Sequence changes in a minibinder against an Elizabethkingia ParB/Sulfiredoxin domain protein

The target was a ParB/Sulfiredoxin domain-containing protein from Elizabethkingia, and the sequence used may represent one domain of it. The binding site spanned loops, strands and helices, mixing charged side chains with aromatic and other nonpolar ones.

Target sequence: MENNLNTDFYKNLIDFIKNNDHEFFTTHTKICYSIVERIHRRVLDGHGAKFGAIKVDYKNKLIVDGNHRFIAYKLAGFDFETINWSKNHCDPYRNISDFMIVTDEDWDINNEENKKYCNDDFLKDL

Starting binder, 86 residues: SLIEAAERAEGIAAFLKRIADALNKAKALLNDLEDEVKKASGDEELVKEVEEFVEQATTQLSYDIDQLQEYRHDLRQIARKLREEA

Here is the predicted structure of the unmutated complex.
Amino acid sequence: MENNLNTDFYKNLIDFIKNNDHEFFTTHTKICYSIVERIHRRVLDGHGAKFGAIKVDYKNKLIVDGNHRFIAYKLAGFDFETINWSKNHCDPYRNISDFMIVTDEDWDINNEENKKYCNDDFLKDL
Amino acid sequence: SLIEAAERAEGIAAFLKRIADALNKAKALLNDLEDEVKKASGDEELVKEVEEFVEQATTQLSYDIDQLQEYRHDLRQIARKLREEA
């Protein structure tokens, strides 16, 4: 089933990804619209502190874990924590501006374990 | 045939979803283990060791899950293109 896009949010997401000088690199080429939008709504509803810190390899300026949370936090203006997390394997370095925004499926839908959205600790409280 | 190829790509994407779902369950079980050890153990060194292990393991599982979702997207796009050509 196609997701219903929030047109204003989608435009803001595209603008953030494409039109900013991002400090950090990423390890992935795609980001799920539905996951970013869901985290963003939860952050605006006051649940941002329930997500864990974003793991960043500071030496390499690489987001190792938390791509969806990073984008959602930035869009919400939420002041989030990072922790230094050294990569343990040959992760590729990719530009955040090159993310493809996937809108054709919610990666977490119809999964009994899908109560978890980018942070297992948050899903355990829900 | 193009339709047979599309069906094969869709089948692979469906199978990768089952793998991603199983990895998400493994993350949940690892977090449950951490919670149980933190509640039951008074050994601070053991608790820290378990916390570090679970954090490392779930971090890698998160990466793998996202990669599987990217492959699923690619496979679904391939299937769509094959069906459009047929």

All structures and outcomes described here came from computational prediction, and none was measured in an experiment.

At the start, the binder relied mostly on its helix 2. At one end, E55, Q56 and T59 met the target patch formed by K55 and W85. In the middle, Y63, D66 and E70 lay along target T27 to K30, and Q69 reached target W107. Farther along, H73 and D74 met target K30, while R72 and R76 faced the acidic target loop containing D104 and E105. From helix 1, K25 rested against target E113. Each mutant was compared with the parent sequence, meaning the best design up to that point.

The first mutant, D35->Y, changed a helix 1 aspartate that only grazed target K124. It ranked about the same as the parent sequence and was not kept. The tyrosine found no consistent partner, suggesting that this position lay too far toward the edge of the interface to matter much.

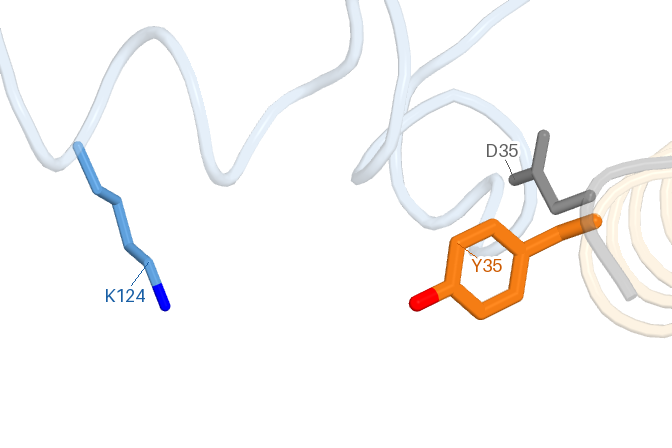
D35->Y with target K124, showing the old side chain in gray, the new one in orange and the target residue in blue. Dashes in these pictures mark polar contacts in a single prediction; some don't hold up in repeat predictions, and the text doesn't count them.

T59->M + H73->W changed two places on helix 2. T59 had hydrogen-bonded to target K55 and rested against target W85, while H73 lay against target K30, M100 and V102. The pair was predicted to impair binding and was dropped. M59 touched target K55, V64, D65 and W85 but lacked the hydrogen bond, and W73 kept the histidine's neighbors. The lost bond may have mattered, although the effects of the two changes could not be separated.

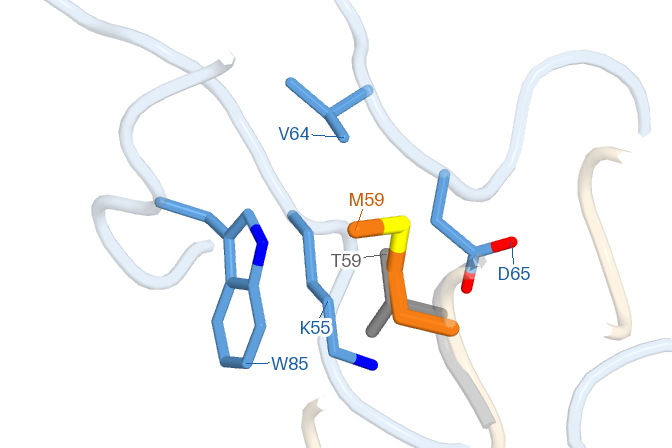
T59->M with target K55, V64, D65 and W85.

H73->S put a small polar side chain in place of the ring that touched target K30, M100 and V102. Predicted affinity was essentially unchanged, and histidine stayed. Serine gave up the nonpolar contacts with M100 and V102 but hydrogen-bonded to K30, while binder R80 gained a salt bridge to target D104. These gains and losses may have roughly cancelled.

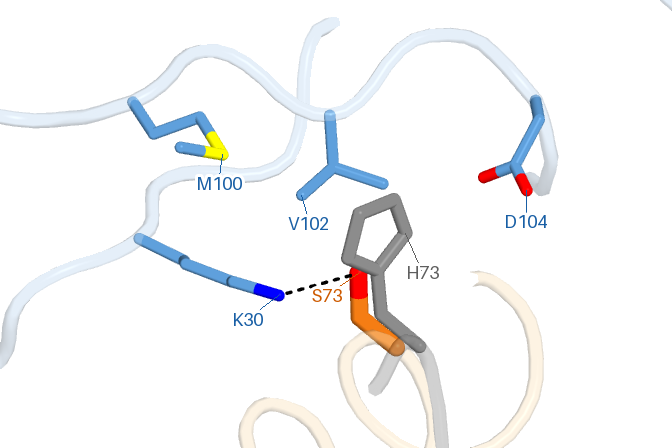
H73->S with target K30, M100, V102 and D104.

Q69->I replaced a glutamine that lay against target W107 and hydrogen-bonded to its backbone. The mutant ranked worse and was set aside. It could not be placed reliably on the target, so its contacts were unknown. One plausible cause was that an isoleucine side chain cannot form a hydrogen bond.

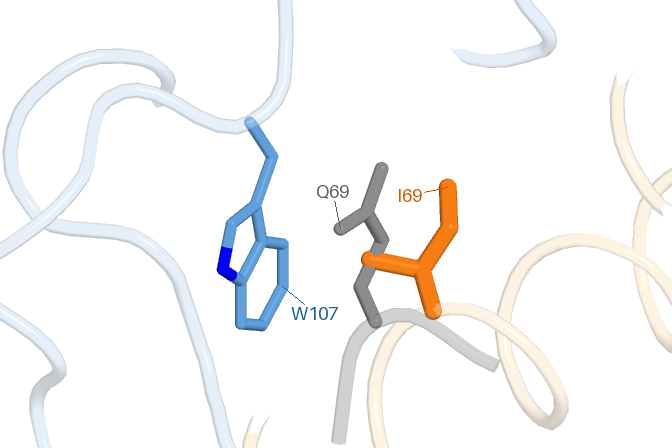
Q69->I with target W107.

Q67->K altered a mid-helix residue that made only slight contact with target H28. The change was predicted to improve binding and entered the parent sequence. Lysine leaned on H28, hydrogen-bonded to the backbone of target T27 and formed a salt bridge with target D91. Its reach and positive charge apparently outweighed the loss of binder Y63's contact with T27 and binder E70's hydrogen bond to H28.

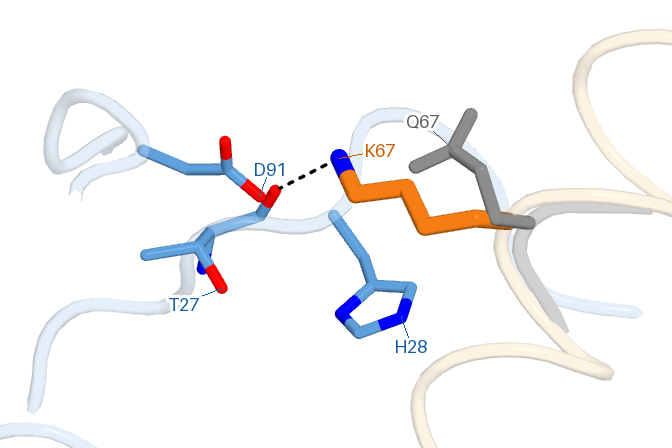
Q67->K with target T27, H28 and D91.

Q69->L + E70->L made adjacent polar positions hydrophobic. Q69 had bonded to the backbone of target W107. E70 had nestled against target H28, T29 and K30, hydrogen-bonding to the T29 side chain and the backbone of T29 and K30. Predicted affinity decreased sharply, and the pair was rejected. No dependable bound arrangement emerged. Leucine can supply none of those bonds, which probably hurt, but each change's share was unclear.

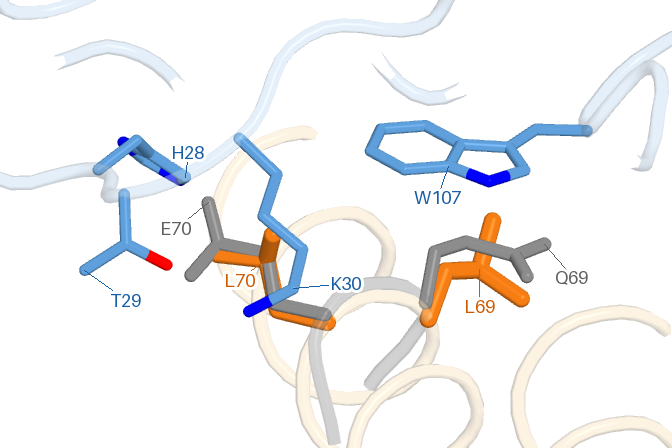
Q69->L + E70->L laid onto the parent's pose, with target H28, T29, K30 and W107.

S62->R lengthened a helix 2 side chain that had only brushed target D65. It was predicted to stabilize the complex and was carried forward alongside K67. Arginine formed a salt bridge with D65, and binder E70 regained its hydrogen bond to target H28. The new positive charge also sat near target K55, but the attraction seemed to outweigh that repulsion.

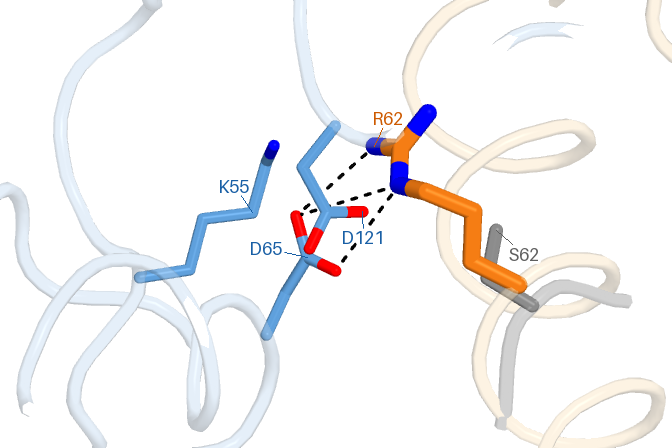
S62->R with target K55, D65 and D121.

T59->S removed a methyl group from the threonine, which now touched target K55, D65 and W85 and still hydrogen-bonded to K55. The mutant ranked worse, so threonine remained. Serine bonded to D65 instead and lost contact with W85, while binder R62 lost its salt bridge to D65. New contacts from binder N31 and D32 to target Y117 evidently did not compensate. The methyl group may have helped both to fill space and to orient the hydroxyl.

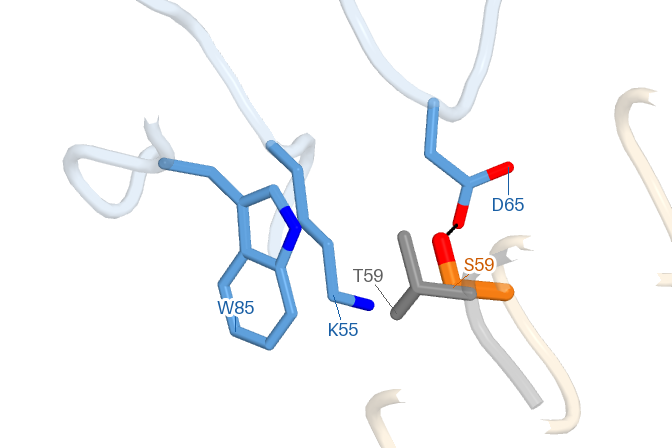
T59->S with target K55, D65 and W85.

T59->D put a negative charge at the same spot among target K55, D65 and W85. It was predicted to impair binding severely and was discarded. Aspartate made a salt bridge with K55 but sat close to the negative D65 and no longer touched W85. Binder E70 also lost its bond to the target K30 backbone. Repulsion and poorer packing probably cost more than the salt bridge returned, a reminder to check every neighbor of a new charge.

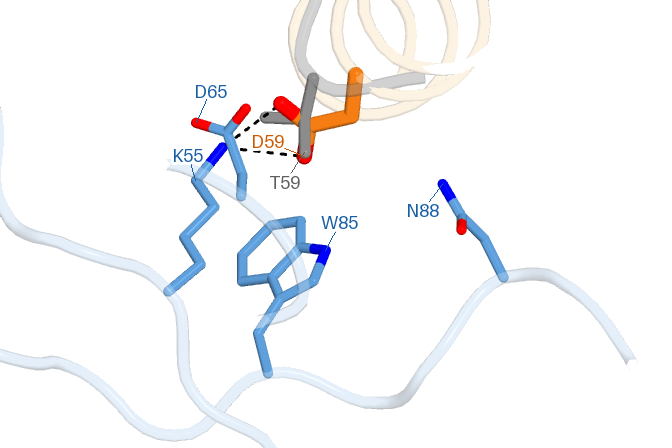
T59->D with target K55, D65, W85 and N88.

D74->Y replaced an aspartate that formed a salt bridge with target K30. Predicted affinity decreased, and the change was not retained. Tyrosine made only glancing contact with K30, and binder E70 lost its hydrogen bonds to target H28 and the K30 backbone. The charge pair may therefore have helped hold the neighboring polar contacts in place.

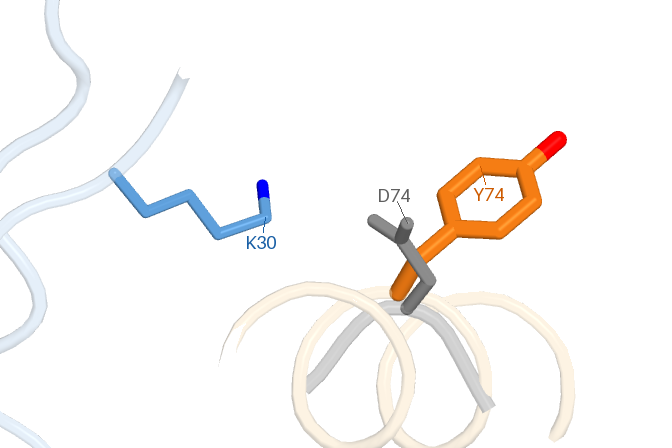
D74->Y with target K30.

D66->M changed an aspartate in loose contact with target H28, H68 and W107. It was predicted to destabilize the complex greatly, and the parent sequence stood. The binder shifted on the target, with methionine lying against target N60 and Y93. Binder E70 lost its packing against target T29 and its bond to the K30 backbone, and binder R76 lost its salt bridge to target D104. The flexible hydrophobic chain may have favored a placement that suited the rest of the helix poorly.

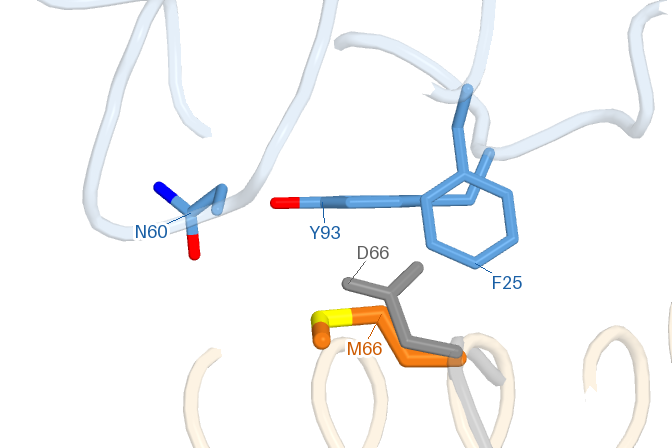
D66->M with target F25, N60 and Y93, the old binder laid onto the new pose.

Q69->R exchanged the glutamine resting against target W107 for a longer, charged residue. The mutant ranked about level with the parent sequence and was not adopted. Arginine kept the W107 contact, bonded to its backbone and paired with target D108, while binder N31 and D32 reached target Y117. However, the salt bridges from binder K67 to target D91 and from binder R76 to target D104 disappeared, possibly offsetting those gains.

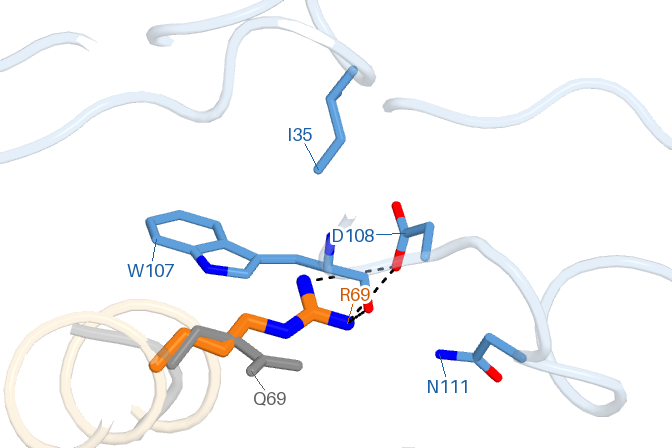
Q69->R with target I35, W107, D108 and N111.

T59->Q placed a longer neutral, polar side chain where threonine touched target K55, D65 and W85. It was predicted to impair binding and was dropped. Glutamine bonded to the backbone of target V64 but lost the K55 hydrogen bond and the W85 contact, and binder E70 lost its bond to the target K30 backbone. Polarity alone did not appear sufficient here.

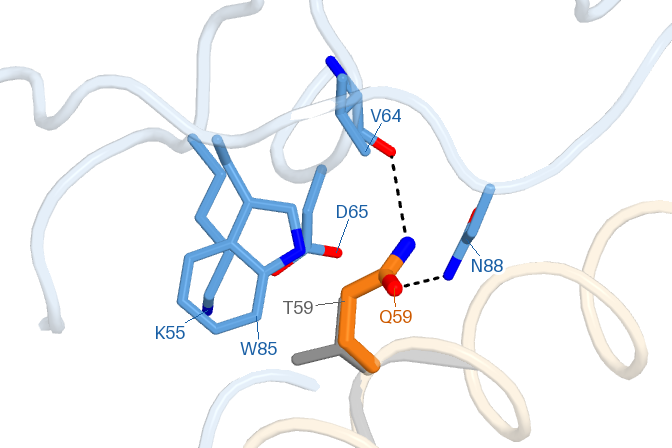
T59->Q with target K55, V64, D65, W85 and N88.

T59->I kept threonine's branched shape without the hydroxyl that bonded to target K55. Predicted affinity decreased, so threonine stayed. Isoleucine still touched target K55, D65 and W85, but the hydrogen bond was gone. Binder E55 also stopped resting against K55, and binder K67 lost its salt bridge to target D91. Together, the mutants at this position suggested a need for both the K55 hydrogen bond and the W85 contact, which only threonine combined.

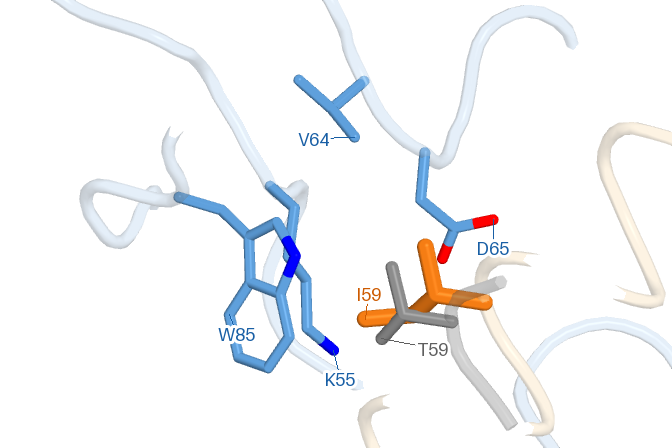
T59->I with target K55, V64, D65 and W85.

N31->W + D66->H changed both helices. N31, on helix 1, had no lasting target contact, and D66 only skimmed target H28, H68 and W107. The pair was predicted to improve binding, and both changes joined the parent sequence. W31 settled against target Y117, while H66 fitted against H28 and W107 and hydrogen-bonded to the target K30 backbone. Each new ring met aromatic surface on the target, a plausible benefit, but neither change was tested alone, so neither could be given the credit.

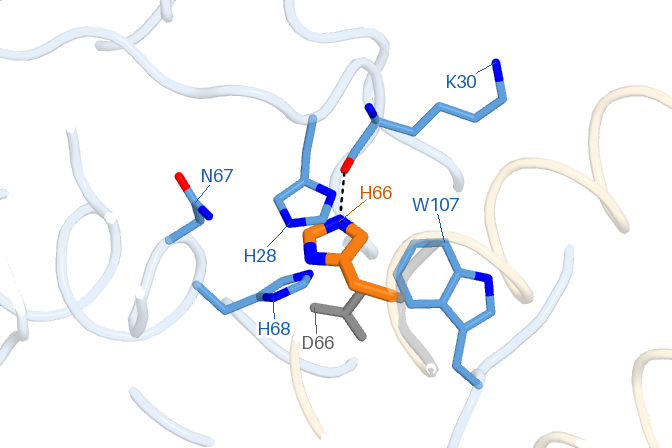
D66->H with target H28, K30, N67, H68 and W107.

R76->K swapped one positive residue for another where arginine had formed salt bridges with target D104 and E105. Predicted binding was about the same, and arginine was retained. Lysine paired only with E105, suggesting that a positive charge near this loop could serve without reaching D104 as well.

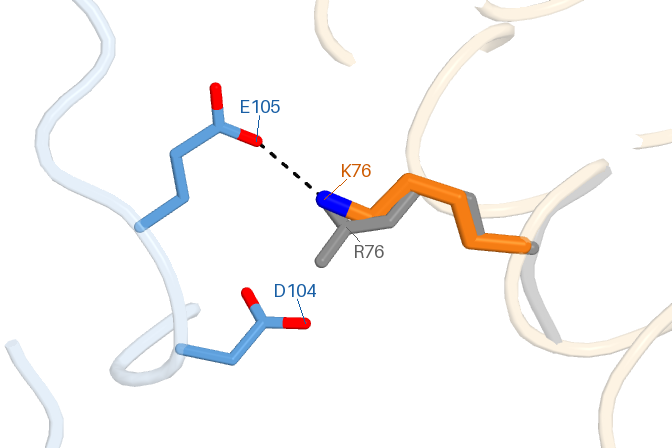
R76->K with target D104 and E105.

E55->R reversed the charge of a glutamate that lay against target K55 and W85 and formed a salt bridge with that lysine. The mutant ranked about the same and was not carried forward. Arginine kept only the W85 contact, while binder R62 gained salt bridges to target D120 and D121. That rearrangement may have made up for the lost pairing.

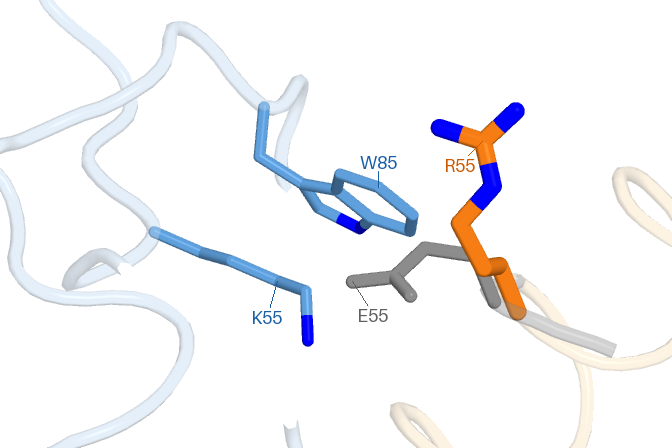
E55->R with target K55 and W85.

The best design overall carried N31->W + S62->R + D66->H + Q67->K. It ranked far better than the starting binder, and its interface was predicted with confidence.

Final sequence: SLIEAAERAEGIAAFLKRIADALNKAKALLWDLEDEVKKASGDEELVKEVEEFVEQATTQLRYDIHKLQEYRHDLRQIARKLREEA

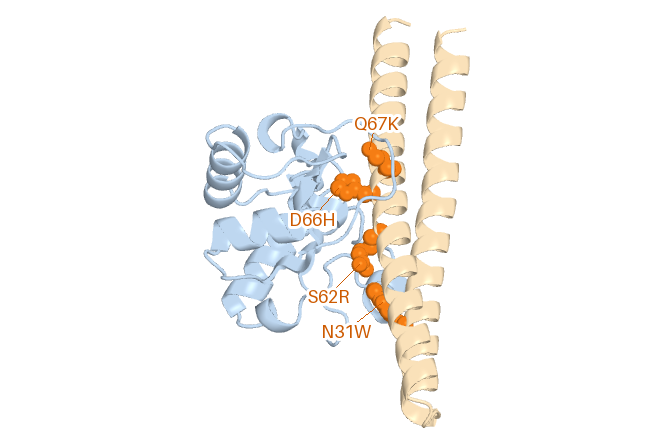
The whole final complex, with the target in pale blue, the binder in pale orange and the side chains that differ from the start as orange spheres.

Against this target, the predictions favored a helix with closely matched polar contacts. At its center, they favored binder E70 bonding to the backbone of target T29 and K30, an acidic residue at binder position 74 for target K30, and lysine at 67 for target T27 and H28. That lysine's salt bridge to target D91 was absent from the final model. Near target K55, D65 and W85, they preferred threonine at binder position 59 over every alternative tried, with arginine at 62 reaching D65. Histidine at 66, against target H28 and W107, and tryptophan at 31, against target Y117, were favored as a pair.

Other binder positions allowed some choice: glutamine or arginine at 69, histidine or serine at 73, arginine or lysine at 76, and glutamate or arginine at 55. Position 35 appeared to matter little. The predictions argued against a negative charge at 59, methionine at 66, tyrosine at 74, and aliphatic side chains at 69 or at 69 and 70 together. Throughout, a new contact was no guarantee of higher predicted affinity, because it had to be weighed against what the rest of the interface lost.